Side-chain swaps in a minibinder against a Nocardia reductase

The target was a nitroreductase/quinone reductase family protein from Nocardia.

Target sequence: MRTSQRNIPFTEPTRDELVAISRHHVAAMETSTAEEVWVSSAMDFLLLHTVGRKTGEVRKAALPFWRDHDGCRVVIASLVGSPRHPAWYLNLADARANPNVLVRLRDSEYRSVPEVVDGAEYTRIWDAVTTDRDFYRVYQERCERRIPIIRLPEIQRQQG

Starting minibinder: MMKPDEKLELFKEYFNKDAFVIHLLFKEYVAEWRKENSELSEEEFLEEVEKIAKKFMFYFKYGQ

The two are predicted to dock like this:
Amino acid sequence: MRTSQRNIPFTEPTRDELVAISRHHVAAMETSTAEEVWVSSAMDFLLLHTVGRKTGEVRKAALPFWRDHDGCRVVIASLVGSPRHPAWYLNLADARANPNVLVRLRDSEYRSVPEVVDGAEYTRIWDAVTTDRDFYRVYQERCERRIPIIRLPEIQRQQG
Amino acid sequence: MMKPDEKLELFKEYFNKDAFVIHLLFKEYVAEWRKENSELSEEEFLEEVEKIAKKFMFYFKYGQ
């Protein structure tokens, strides 16, 4: 365990700090289609809109996504291993308040009926995602809740 | 021990690809952060700014 553990330019924020940074990211996404706002060196981002299950107000979350083998976008409700689910997931999972959700991309948007992944599909996607992004395994070790995996497929659009 | 100039060049290298988005978000975040922490001296503030930059790097590398 040697020189690779010396000073690196990353410092893990607290969860409150991550939320605050994310709010600034959302604000930039709302006003810019610049690639740098939507694509980092490591990940592509989407802007998820949900309806607050308690308030009825629109909530927005800047989320990195991963692609399943069929191209479907996947989001992970990890919040760096927080013991509590992120609010966007709790909203999304309430089908009465959120029968579908709006997913905004850099140059487009679509509506999705979210698929909260379970059973054998959970194991399949978790294994694939964590092979690509092994930091999710660390987040899962931090909490007793099973970190939700959500697929965001596009609802078929009607022409005209 | 890394000299100040070498530290700056390493820092620039890490920010290279994400520099624009980090720069924009960073300035706005830090301006608001400073309002909430206005009691800090200039020197204390500059030390916190470096920590904030490293937290932005974490956010864009590992998400949430």

All the structures and binding effects that follow were predicted by computer, and none was measured in an experiment.

The first step, Lys7Tyr + Asp18Glu, was predicted to improve binding greatly. Binder position 7, in helix 1, had no lasting contact with the target before or after. Position 18, in helix 2, went from grazing target Ser41 to grazing Glu36. Nearby, binder Lys17 and Phe20 gained hydrogen bonds to target Val39 and Glu36, while binder Lys54 lost its backbone bond to target Thr11. The longer glutamate may have helped helix 2 settle, but neither swap was tested alone. Both were carried forward in what became the current lead.

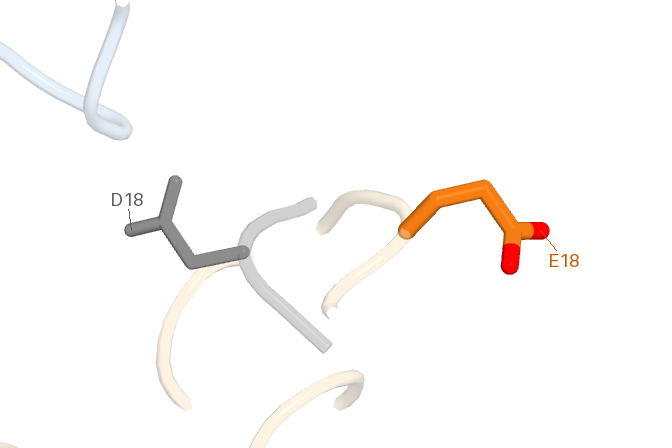
Asp18Glu, with the old binder laid onto the new pose, the old side chain gray and the new one orange; target residues, blue in other close-ups, are too distant to be drawn. Throughout, dashed lines are the polar contacts of just the one model drawn; the text counts only contacts that most of the models share.

With Glu28Thr, the next step, binding would probably have been about the same. On helix 2, the glutamate had only brushed target His24, and the threonine rested against it. That closer fit brought no clear predicted benefit, so the current lead stayed.

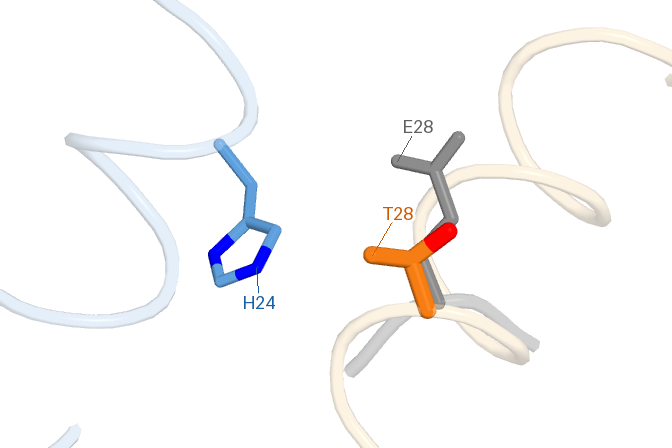
Glu28Thr beside target His24.

The Trp33Phe + Glu50Lys variant was predicted to bind far less tightly than the current lead. Neither position, in helices 2 and 3 respectively, kept in contact with the target in either form, so direct contacts did not explain this. Elsewhere, helix 2 lost hydrogen bonds to target Glu36 and Val39. A smaller ring or a reversed charge could have disturbed the binder itself.

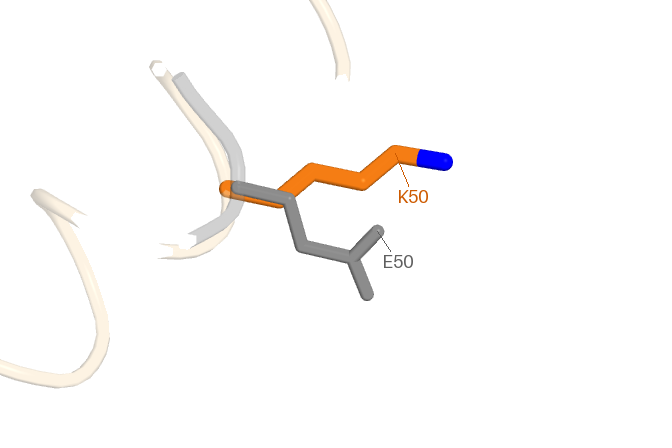
Glu50Lys, with no target residue near enough to draw.

When introduced into the current lead, Val21Ala + Tyr59Trp severely impaired predicted binding. In helix 2, Val21 had lain against target Glu36 and Val37, and alanine reached only Glu36. In helix 3, tryptophan kept the tyrosine's hydrogen bond to target His25, but its packing moved from His25 toward Leu18. Either the lost bulk at one site or the larger ring at the other could have been responsible.

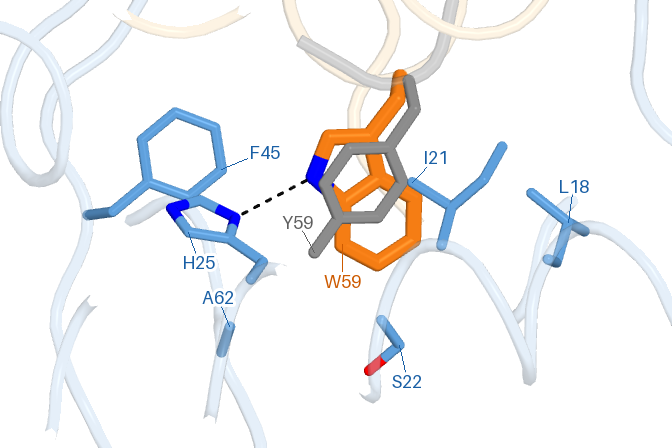
Tyr59Trp among target Leu18, Ile21, Ser22 and His25.

Had we adopted Glu18His + Lys61Leu, binding would probably have been badly compromised. The histidine made a backbone hydrogen bond to target Ser41, where glutamate had skimmed Glu36. At the end of helix 3, leucine leaned on target Phe10, where lysine had lightly touched Ser40, Ser41 and Met43. Those look like local gains, but helix 2 lost hydrogen bonds to target Glu36 and Val39, and we cannot divide the cost between the swaps.

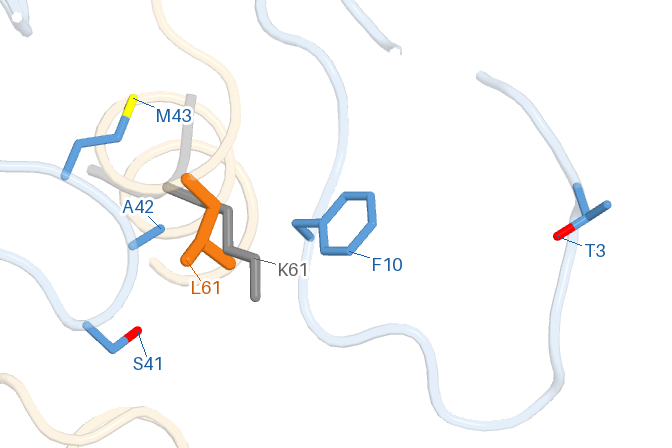
Lys61Leu with target Phe10, Ser41 and Met43.

The complex with Lys17Leu + Ile22Lys was modelled as much less tight than the current lead's. Binder Lys17 had hydrogen-bonded to the target backbone at Val39 and Ser40, which a leucine side chain cannot do, and Leu17 made no lasting contact. Binder Ile22 had sat against target Glu36, while its replacement scarcely reached Glu36 and Ser40. The whole pose shifted, suggesting that this rearrangement of polar and greasy groups suited helix 2 poorly.

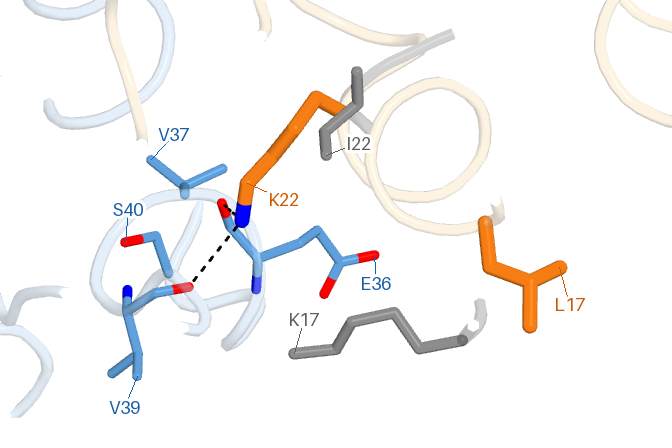
Lys17Leu + Ile22Lys near target Glu36, Val37, Val39 and Ser40, with the old binder laid onto the new pose.

Introducing Lys54Ser + Tyr59Gln sharply impaired predicted binding. Both sites lay in helix 3, where Lys54 had stretched along target Pro9, Phe10 and Thr11, and Tyr59 had covered target Ile21, Ser22 and His25. The variant could not be placed reliably on the target, so there were no new contacts to read. Giving up a long side chain and an aromatic ring together plausibly removed too much packing surface.

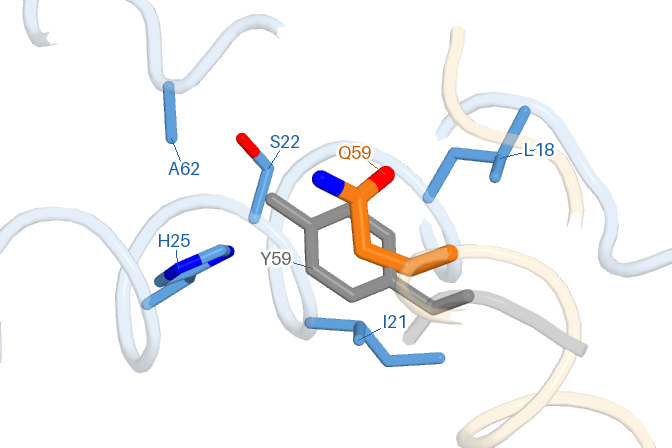
Tyr59Gln with target Leu18, Ile21, Ser22 and His25.

With Leu10Met in place, binding would probably have been improved. In helix 1, leucine had only grazed target Ile8, whereas methionine settled against Pro9. Binder Tyr14 joined in on target Pro9 and Phe10, and binder Glu18 closed onto target Glu36. The longer, flexible side chain seems to have let helix 1 engage this target loop. Binder Lys17, Phe20 and Val21 lost their hydrogen bonds to target Val39 and Glu36, so those were evidently dispensable here. This variant became the current lead.

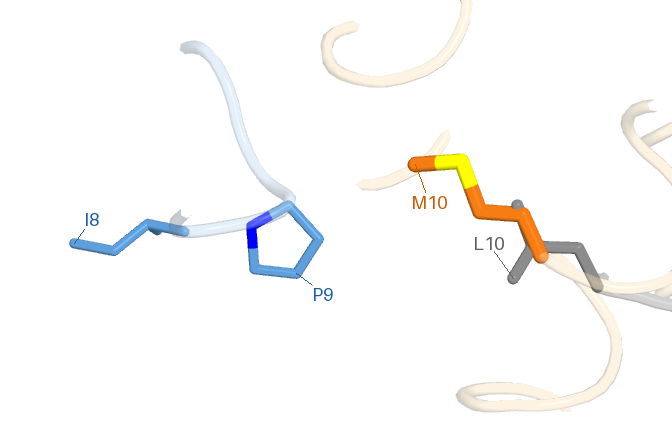
Leu10Met beside target Ile8 and Pro9.

The Met57Gly variant was expected to bind far less tightly than this new lead. From helix 3, Met57 had pressed against target Pro9 and Phe10, and with glycine no trustworthy binding pose emerged. Glycine offers no side chain to those rings and also tends to loosen a helix, and either effect could have mattered.

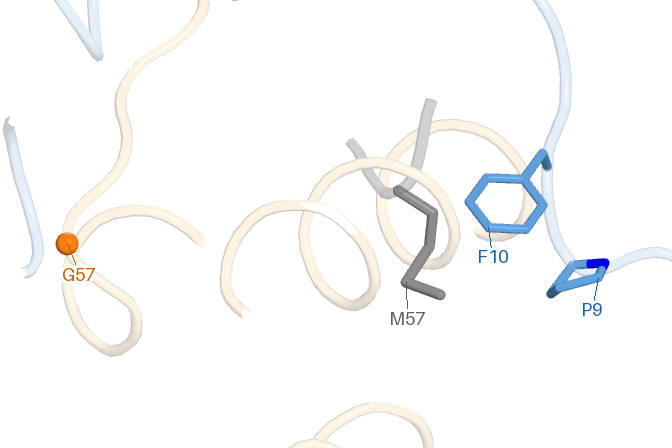
Met57Gly by target Pro9 and Phe10, with the variant laid onto the earlier design's pose.

In the following step, Leu25Ala greatly weakened computed binding. This helix 2 leucine had spanned target His24 and Ala28, and alanine held only His24. The neighbouring contacts rearranged: binder Leu24 took up target Ala28, while binder Glu18 let go of target Glu36, Ser40 and Ser41. The leucine's bulk probably helped set how the two helices met.

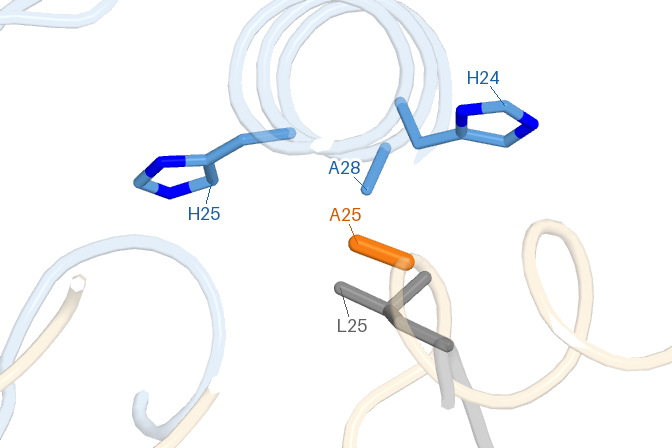
Leu25Ala facing target His24, His25 and Ala28.

Had Glu18Tyr been adopted, binding would likely have suffered heavily. In the current lead, Glu18 lay against target Glu36 and Ser40 and hydrogen-bonded to the backbone of Ser41. Tyrosine found no stable contact at all. Here position 18 changed alone, and the result suggests that this polar loop accommodated a slim hydrogen-bond acceptor better than a bulky ring.

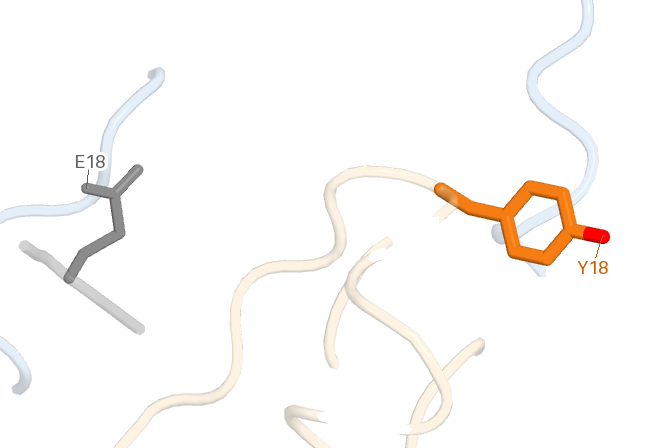
Glu18Tyr, with the old binder laid onto the new pose and no target residue close enough to draw.

The complex with Phe58Leu was predicted to be much weaker than the current lead's. The phenylalanine, on helix 3, had nestled among target Thr11, Glu12, Pro13, Val80 and Tyr139, bridging parts of the chain far apart in sequence. Leucine retained only target Thr11. Being hydrophobic was apparently not enough without the ring's shape and reach.

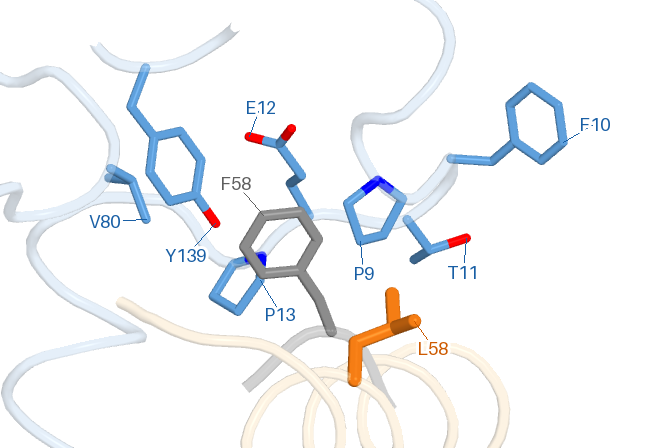
Phe58Leu among target Thr11, Glu12, Pro13, Val80 and Tyr139.

When put into the current lead, Lys54His impaired predicted binding. Histidine still touched target Phe10 and Thr11, but lacked the lysine's contact with Pro9 and its backbone-to-backbone hydrogen bond with Thr11. Binder Glu18 lost its hold as well. Lysine's long, flexible chain may have fitted along this loop in a way that shorter residues could not, which would also agree with the earlier pair containing serine.

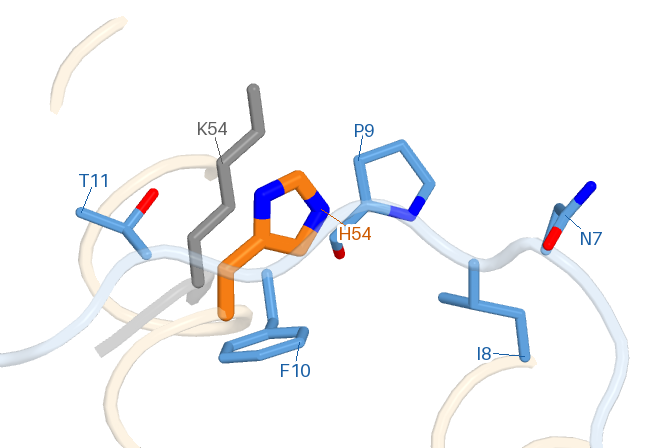
Lys54His alongside target Pro9, Phe10 and Thr11.

With Tyr62Ala, binding would probably have been severely compromised. In the binder's tail, alanine still touched target Phe10 and Phe135, as tyrosine had, and even added a backbone hydrogen bond to Tyr139. Those contacts alone did not explain the drop. A methyl group covers much less of an aromatic partner than a ring does, which may have counted, as may binder Tyr14 parting from target Phe10.

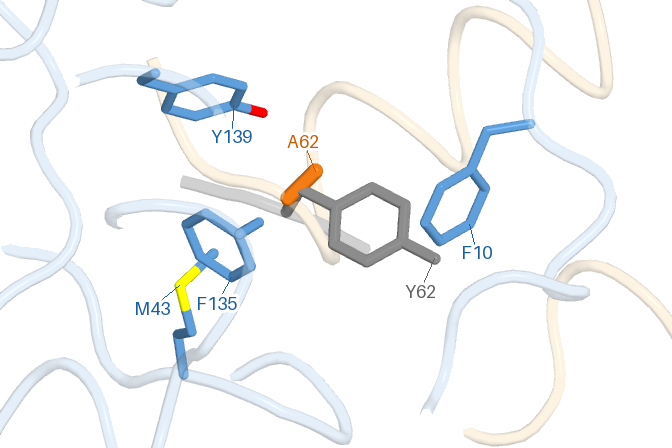
Tyr62Ala with target Phe10, Met43, Phe135 and Tyr139.

The Phe60His variant was computed to bind far less tightly than the current lead. On helix 3, Phe60 had rested against target His25 and Ser40 while its backbone bonded to Ser40 and Ser41. Histidine was left with just a hydrogen bond to target Ser41. The smaller, more polar ring seems to have been unable to supply the packing that held this stretch in place.

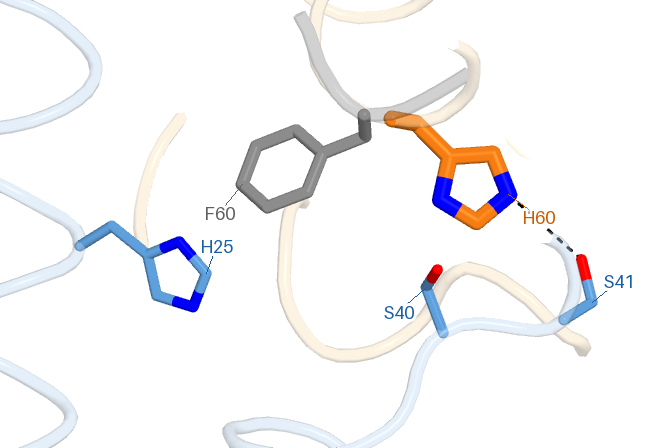
Phe60His near target His25, Ser40 and Ser41.

Introduced together, Glu18Leu + Glu50Tyr strongly impaired modelled binding. Binder position 50 again stayed clear of the target. Leucine at 18 kept none of the glutamate's contacts with target Glu36, Ser40 and Ser41, and binder Gln64 lost its backbone bond to target Leu79. This echoed Glu18Tyr, although the swap at 50 may have contributed.

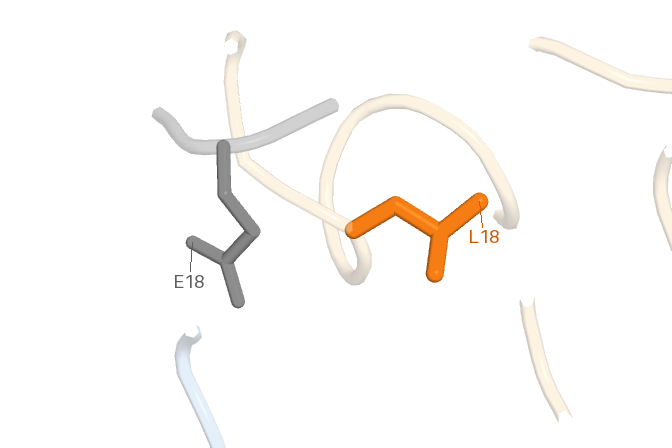
Glu18Leu, with the old binder laid onto the new pose and no target residue within drawing range.

Had Phe58Ala been adopted, binding would probably have been compromised. Alanine merely skimmed target Phe10, Thr11 and Pro13, losing the ring's reach to Val80 and Tyr139. Notice that the predicted penalty was smaller than with leucine, so it did not simply follow side-chain size. New contacts elsewhere, including a salt bridge from binder Glu32 to target Arg23, may have softened it.

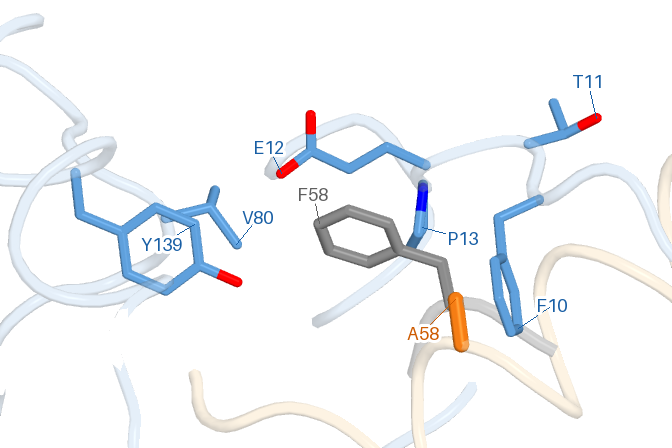
Phe58Ala with target Phe10, Thr11, Pro13, Val80 and Tyr139.

The best design overall therefore carried Lys7Tyr + Leu10Met + Asp18Glu. It had a confidently modelled interface and was predicted to bind far better than the start.

Final minibinder: MMKPDEYLEMFKEYFNKEAFVIHLLFKEYVAEWRKENSELSEEEFLEEVEKIAKKFMFYFKYGQ

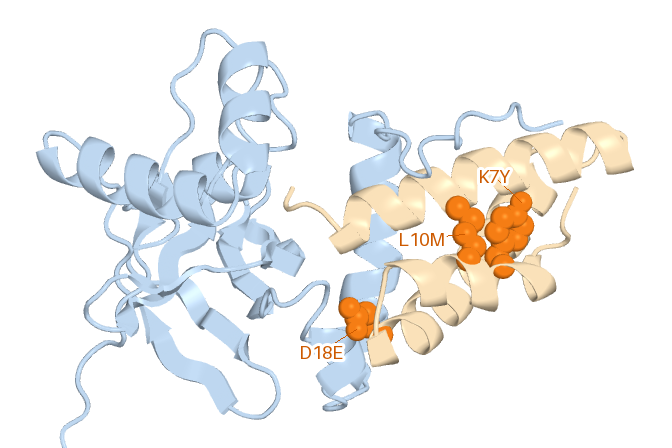
The whole final complex, with the target pale blue, the binder pale orange and the side chains that differ from the start as orange spheres.

So what did this target want from a binder? The predictions favored broad packing around the target loop from Pro9 to Pro13, supplied by the binder's long, flexible Met10, Lys54 and Met57 and its aromatic Phe58 and Tyr62. Against the target helix bearing His24 and His25, they favored leucine at binder position 25 and phenylalanine at 60. At the target loop around Ser40 and Ser41, they preferred a glutamate at binder position 18, able to accept a backbone hydrogen bond.

Binder Lys17, Val21 and Tyr59 also looked worth keeping, though they were changed only in pairs. Binder Tyr14, Tyr29, Lys55 with its salt bridge to target Glu17, and the hydrogen-bonding Gln64 sat in the interface but went untested, while position 28 tolerated threonine. The predictions argued against trimming the packing residues to alanine or glycine, putting histidine at 54 or 60, substituting leucine for the ring at 58, or placing a bulky, greasy side chain at 18.